# Shaping a nanobody against YedF

Two helical stretches and the loops that follow them form the main surface this nanobody covers on its target, the clostridial sulfurtransferase-like selenium metabolism protein YedF. All structures and changes in binding described here are computed, not measured.

Target sequence: MIQVNAIGDACPLPVIKVKKALEQMSSGELEVLVDNDVAVQNIERFAKSRECAFSYEKGDGIFTIRIVKSADDISEDSTEQVEDVREHTPRSVKRVVAIASNTMGRGDDVLGDILIKSFFFTLTQLDELPHTVLLYNSGAKLSIHGSPVLKDIVALHQAGVRIMTCGTCLNHFGIADQLAIGDITNMYDIVDELRTATHIIRP

Starting nanobody: QVQLQESGGGLVQAGGSLRLSCAASGSISDFLAVGWYRQAPGKQRELVAVIGKRRTNYADSVKGRFTISRDNAKNTVYLQMDSLRPEDTAVYYCNALDSSYSLEFYWGQGTQVTVSS

Co-folded model of the target and the binder:
Amino acid sequence: MIQVNAIGDACPLPVIKVKKALEQMSSGELEVLVDNDVAVQNIERFAKSRECAFSYEKGDGIFTIRIVKSADDISEDSTEQVEDVREHTPRSVKRVVAIASNTMGRGDDVLGDILIKSFFFTLTQLDELPHTVLLYNSGAKLSIHGSPVLKDIVALHQAGVRIMTCGTCLNHFGIADQLAIGDITNMYDIVDELRTATHIIRP
Amino acid sequence: QVQLQESGGGLVQAGGSLRLSCAASGSISDFLAVGWYRQAPGKQRELVAVIGKRRTNYADSVKGRFTISRDNAKNTVYLQMDSLRPEDTAVYYCNALDSSYSLEFYWGQGTQVTVSS
């Protein structure tokens, strides 16, 4: 039985820990410790989406979750079988993340600030990373020294994700000297990157 | 805690070849990035080659001459260095970015590569 301790972890970390633990096991039981009911609910939804059995009990402010993974799973191979792209297959998936603001969504700026941090961390934890992250308008502030998401952006860049930040935007805010990672770009290249994308993600 | 140990450095004449190895104490298939940096005397440390989860990248100065590869079963990353030049002389460091929730970078101790003219 594998045990995952997610006590004290903020969203989305408990679900990510469960995801990674389930990927490391072919079948059996997983025990998960969390300290809040939101984490319980999120893990329940995740376990059900993977057709795993789910139960929990609460004691002394701690939730003990049990997830049972069935052995009746036909191994689904990763789609990473062959690196070669055949010439007669001209188009591959190109996911571009367009960061138009230093917050995620519109409405509550405090919540949006929390959400953009969670969004970037979650990007680093996905099975498939995006091809490019574009940062413009106030989103350009996220790629400079001192940014709350800089660690995540650096990790994405090191993993091979292209990081492109609008130069006009950096100059507007007077922070071009503070760019910490990736390339400075222009509106022509931004538009070209967007128009050649197969998928555009705008948080 | 992940430990990285480099080997394979040494003295080689210009035009020659070396193969560097980096053995990891943990599974390298779990890293977001694993690769090589180098630092020549009096210079800043610079990227040489990296196998990232998304894509493999090389510094422009080594493209076509160096090849990075990995063996997940042996938890080892290799740097094949061909057509070596005196300007490739440096200490070569193995580096890994694990996918743990803190996104930690790990560095090896380095191995000296000296290319004589």

Numbering is sequential along each chain rather than by an antibody scheme. Every replacement is in the binder, and each round is compared with the incumbent, the best design so far. At the outset, the binder's CDR2 loop lies against the target's loops, while CDR3 reaches across the helices.

## Arg55→Leu + Leu97→Lys + Leu103→Asp

Would you expect these replacements to help the binder engage the target? No, they should hinder it severely.

No reliable pose emerges. In the incumbent, Arg55 hydrogen-bonds to the target's backbone at Ala159 and Gly160, Leu97 rests on target Ala155, and Leu103 on target Thr124 and Asp152. Charging both leucine positions may be costly, especially with one aspartate facing another.

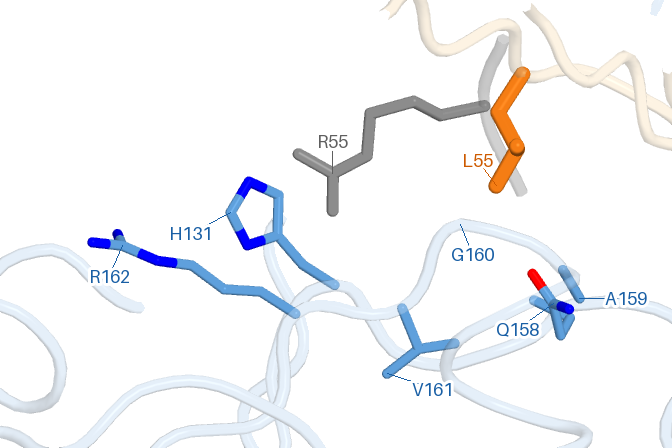
Arg55→Leu laid onto the earlier pose near target Ala159 and Gly160, with the old side chain gray, the new one orange and target residues blue. Each close-up shows one of several predicted models, with close polar atoms joined by dashes; a bond that most other predictions lack is treated as absent in the text.

## Leu97→Pro + Tyr101→Phe

Is this variant a poorer binder than the incumbent? Yes, it is predicted to be much poorer.

Its placement is uncertain. Phenylalanine keeps the ring that Tyr101 lays against target Leu13, Ile16, Lys17, Lys20 and Phe121. Proline, which restricts the backbone, may distort CDR3 near target Ala155, but neither replacement is tested alone.

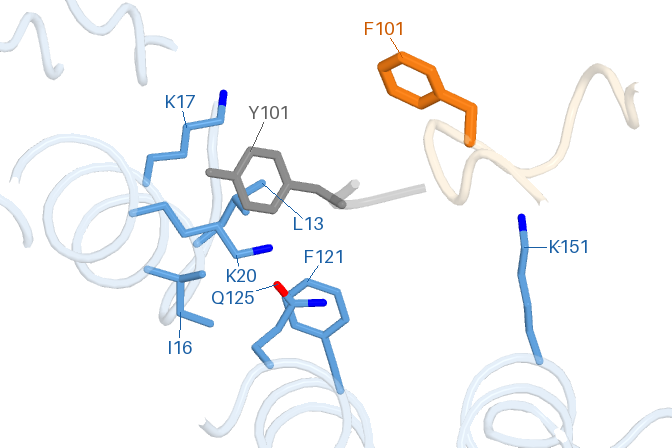
Tyr101→Phe overlaid on the earlier pose beside target Leu13, Lys17 and Phe121.

## Lys53→Arg + Ser99→Ala + Phe105→Asn

Does this variant gain or lose affinity? It is predicted to gain, and becomes the incumbent.

Where Phe105 leans on target Gln158, Asn105 hydrogen-bonds to it, and binder Asn95 takes over from Tyr37 as another partner. Amides can both donate and accept hydrogen bonds, which may explain the fit. Ala99 preserves backbone bonds to target Lys20 and Gln125. Arg53 keeps the backbone bond to target Ala159 but drops lysine's contacts with Leu126, Asp127 and Leu129. The gain belongs to the set.

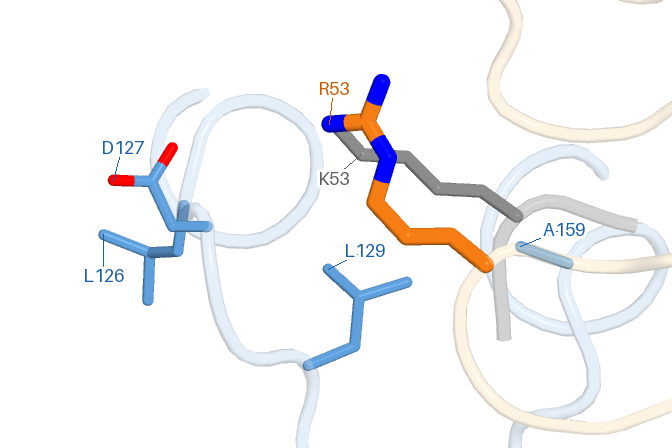
Lys53→Arg with target Leu126, Asp127, Leu129 and Ala159.

## Leu32→Lys + Gly52→Leu + Arg54→Lys

Is this a gain-of-affinity combination? No, computed affinity falls sharply.

The model finds no convincing complex. Leu32 and Gly52 only graze the target around Ala159, while Arg54 lies against target Leu129, His131, Gly160 and Val161. Light contact need not mean spare room: leucine at 52 could crowd the target, and lysine at 32 brings charge to a largely nonpolar spot.

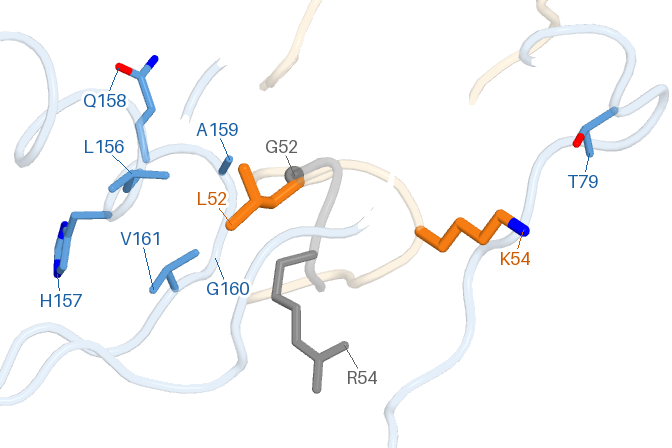
Arg54→Lys and Gly52→Leu placed on the earlier pose near target Gln158, Ala159 and Gly160.

## Arg55→Val + Tyr101→Gln + Leu103→Tyr

Do these replacements weaken or strengthen binding? They strengthen predicted binding, and all three carry forward.

Tyr103 retains leucine's contacts with target Thr124, Asp152 and Ala155, reaches Lys151, and adds hydrogen bonds to Thr124 and Asp152. Gln101 keeps target Phe121 but releases Leu13 and Lys17. Val55 trades arginine's hydrogen bonds for packing on target Leu129 and Gly160.

The pose also shifts, settling binder Leu32 onto target Ala155, and binder Ala33 and Val50 onto target Ala159. Better nonpolar fit may underlie the gain, though no single replacement can claim it.

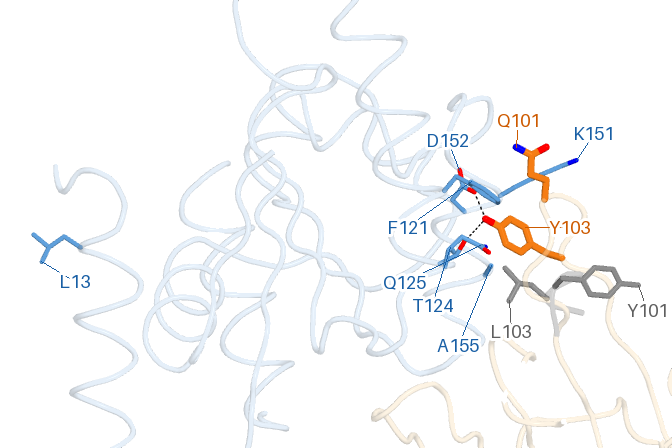
Leu103→Tyr and Tyr101→Gln among target Phe121, Thr124, Lys151 and Asp152.

## Arg54→Gly + Val55→Tyr + Asn105→Gly

Should these replacements help the binder engage? No, engagement is expected to suffer greatly.

The variant has no dependable pose. The glycines remove Arg54's salt bridge, now made with target Glu128, and Asn105's bond to target Gln158. Tyrosine may also be too bulky for valine's place against target Leu129 and Gly160.

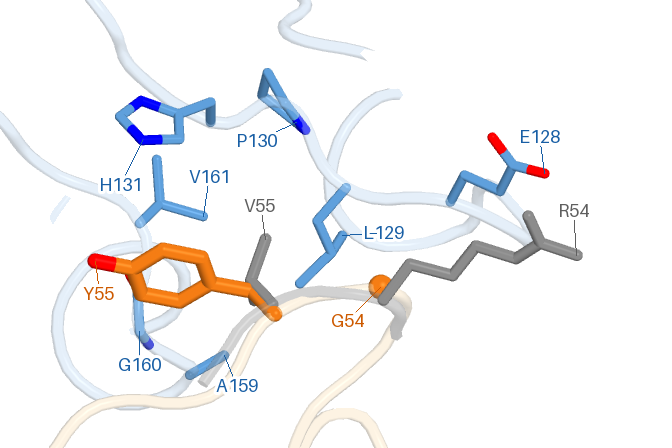
Val55→Tyr and Arg54→Gly superimposed on the earlier pose near target Glu128, Leu129 and Gly160.

## Arg53→Ile + Tyr103→Leu + Asn105→Tyr

Is this a poorer binder than the incumbent? Yes, far poorer by prediction.

No trustworthy arrangement appears. In the shifted incumbent, Arg53 hydrogen-bonds to the backbone of target Thr124, Gln125 and Leu126, which isoleucine's side chain cannot do. Tyr103's bonds and Asn105's amide go too. Earlier designs accommodate leucine at 103 and a ring at 105, so the combination or the new pose may matter.

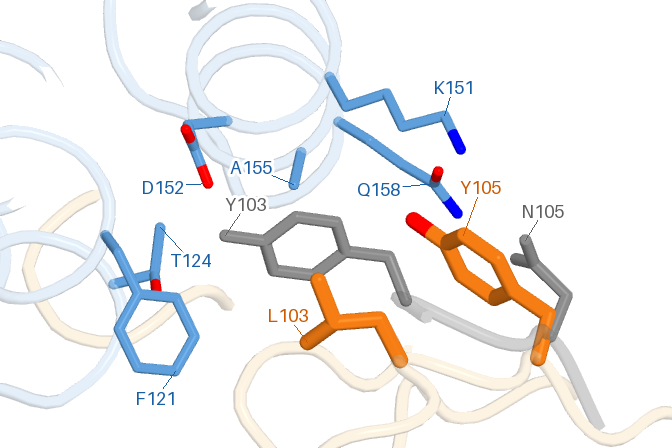
Tyr103→Leu and Asn105→Tyr set on the earlier pose beside target Thr124, Asp152 and Gln158.

## Val50→Arg + Ser100→Trp + Asn105→Ala

Is affinity gained or lost here? The model predicts a large loss.

It cannot place this variant confidently. A long, charged arginine seems ill suited to Val50's contact with the methyl group of target Ala159. Tryptophan adds bulk where Ser100 just brushes target Phe121, and alanine gives up the side-chain bond to target Gln158.

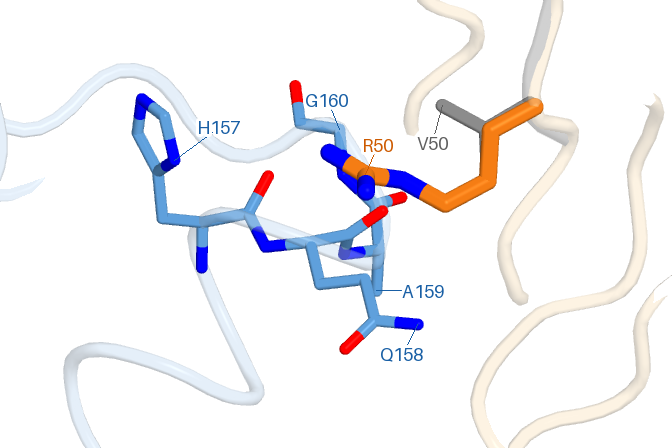
Val50→Arg laid onto the earlier pose near target Gln158 and Ala159.

## Gly52→Lys + Gln101→Val

Does this pair raise affinity? No, it greatly reduces predicted affinity.

The binding geometry is unresolved. Gly52 now makes a backbone-to-backbone hydrogen bond with target Ala159, an approach that may leave no room for a side chain. Valine could also disturb Gln101's contact with target Phe121.

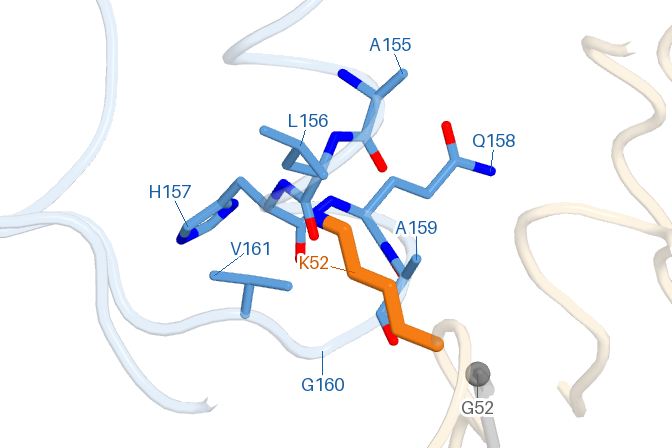
Gly52→Lys overlaid on the earlier pose beside target Gln158, Ala159 and Gly160.

## Gly52→Glu + Arg53→Lys + Tyr103→Asp

Do these replacements weaken or strengthen binding? They weaken it markedly in the prediction.

No credible pose results. Position 52 again acquires a side chain near target Ala159, and lysine offers fewer hydrogen-bond donors than Arg53 does to the target's backbone. Aspartate removes the ring at 103 and could repel target Asp152.

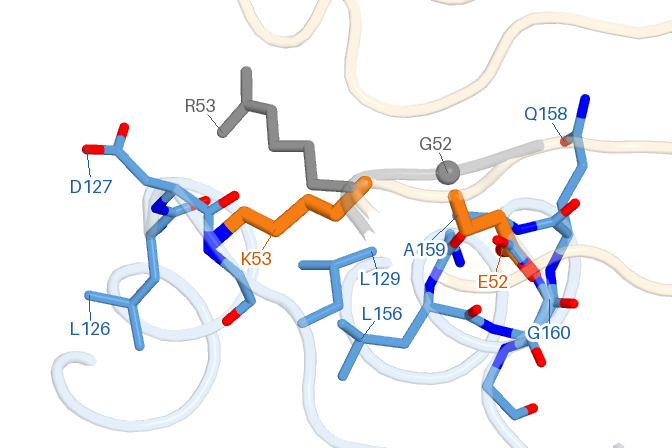
Arg53→Lys and Gly52→Glu placed on the earlier pose near target Leu126, Asp127 and Ala159.

## Tyr103→Glu + Asn105→Phe

Would you expect this pair to aid engagement? No, it should be a major hindrance.

The complex is too uncertain to interpret. Like aspartate, glutamate would bring negative charge toward target Asp152 and sacrifice the ring's packing on Thr124, Lys151 and Ala155. Phenylalanine at 105 cannot reproduce asparagine's bond to target Gln158.

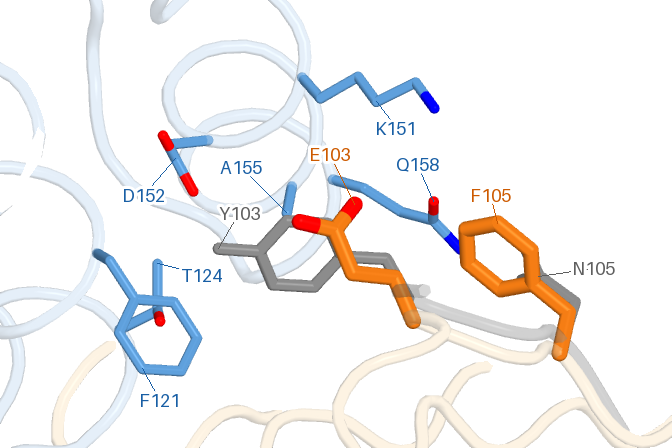
Tyr103→Glu and Asn105→Phe superimposed on the earlier pose beside target Lys151, Asp152 and Gln158.

## Arg53→Ala + Leu97→Val

Is this variant poorer than the incumbent? Yes, its modelled binding is much poorer.

It lacks a reliable pose. Alanine cannot span the distance to the target backbone at Thr124 through Leu126, and valine may fall short of Leu97's contacts with target Ala155 and Gln158. Either shortening could be responsible.

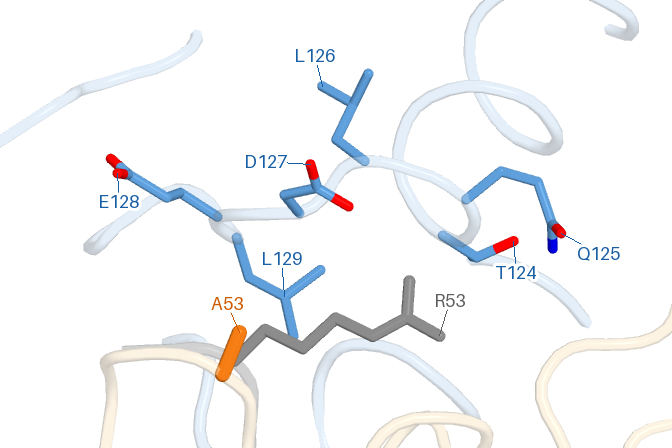
Arg53→Ala set on the earlier pose near target Thr124, Gln125, Leu126 and Asp127.

## Arg54→Gly + Asp98→Ser

Does this variant gain or lose affinity? It gains predicted affinity and replaces the incumbent.

Gly54 abandons the salt bridge to target Glu128 and makes no lasting contact, nor does either residue at 98. The pose shifts, but the contacts do not explain the gain. Evidently the salt bridge is dispensable here, which casts suspicion on Val55→Tyr and Asn105→Gly in the earlier round containing Arg54→Gly.

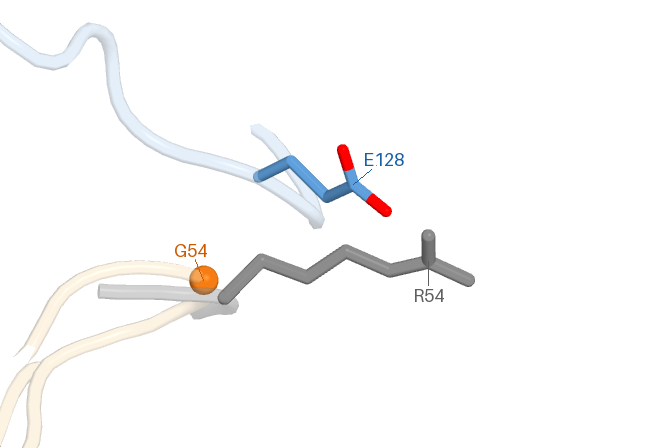
Arg54→Gly beside target Glu128.

## Val50→Ile + Tyr103→Trp

Is this a gain-of-affinity pair? No, predicted affinity drops steeply.

Trp103 still touches target Thr124, Lys151 and Ala155 but loses both hydrogen bonds and its packing on Asp152. Ile50 leaves target Ala159 and only skims Gln158 and Gly160. Binder Gly52 and Asn95 also lose their bonds to target Ala159 and Gln158, suggesting that the added bulk unseats the binder.

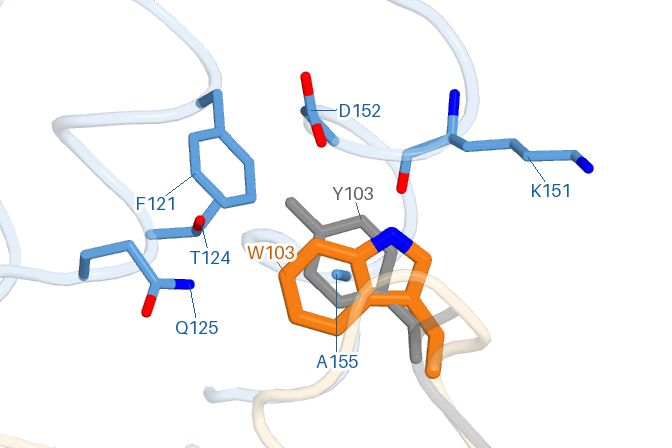
Tyr103→Trp among target Thr124, Lys151, Asp152 and Ala155.

## Tyr58→Asp + Tyr103→Phe

Does this pair weaken or strengthen binding? Neither: predicted binding holds about steady, and the incumbent stays.

Position 58 has no persistent target contact before or after. Phe103 loses the hydrogen bonds to target Thr124 and Asp152, yet keeps tyrosine's packing and adds target Phe121. The ring's fit therefore seems more important than its hydroxyl.

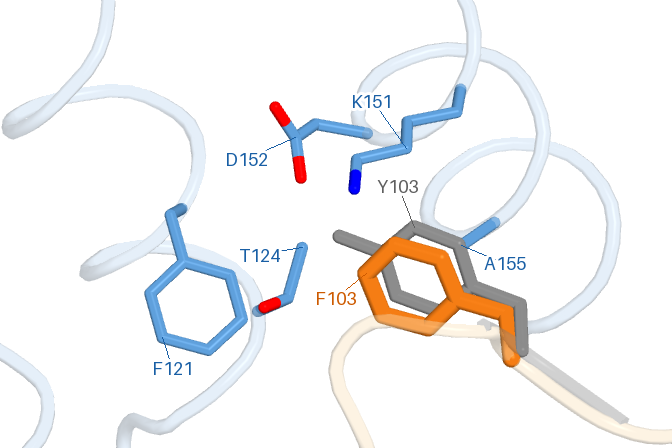
Tyr103→Phe, with the old binder laid onto the new pose, near target Phe121, Thr124 and Asp152.

## What this target wants

The best design comes from the Arg54→Gly + Asp98→Ser round and also carries Lys53→Arg + Arg55→Val + Ser99→Ala + Tyr101→Gln + Leu103→Tyr + Phe105→Asn. It is predicted to bind far better than the starting nanobody, with a confidently modelled interface.

Final sequence: QVQLQESGGGLVQAGGSLRLSCAASGSISDFLAVGWYRQAPGKQRELVAVIGRGVTNYADSVKGRFTISRDNAKNTVYLQMDSLRPEDTAVYYCNALSASQSYENYWGQGTQVTVSS

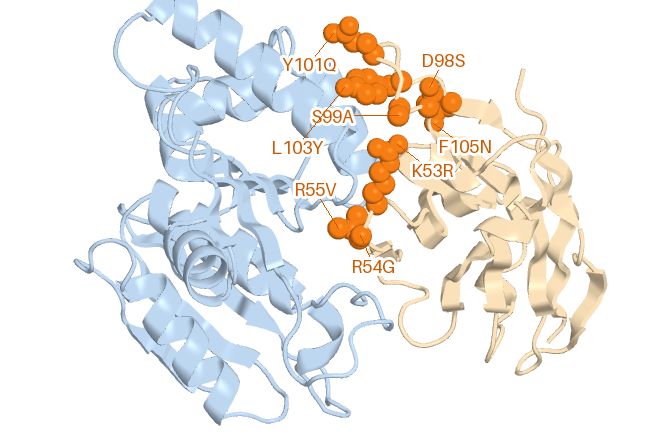
The final complex, with the target pale blue, the binder pale orange and side chains that differ from the start as orange spheres.

The predictions favor a compact nonpolar surface of binder Leu32, Ala33, Val50, Val55 and Leu97 over target Leu129, Ala155, Ala159 and Gly160. They favor glycine at 52, bonding to the backbone of target Ala159, and arginine at 53, reaching the target loop from Leu126 to Leu129.

In CDR3, they favor tyrosine or phenylalanine at 103 against target Thr124, Lys151, Asp152 and Ala155, and asparagines at 95 and 105 to pair with target Gln158. Binder Ala99 and Gln101 add backbone bonds to target Gln125 and Lys151, with Gln101 also resting on target Phe121.

Since replacements come in groups, the warnings are inferences. The predictions argue against a side chain at 52, extra bulk at 50, shortening at 53 or 97, and an acid or tryptophan at 103. Close fit appears to count for more than keeping every salt bridge or hydrogen bond.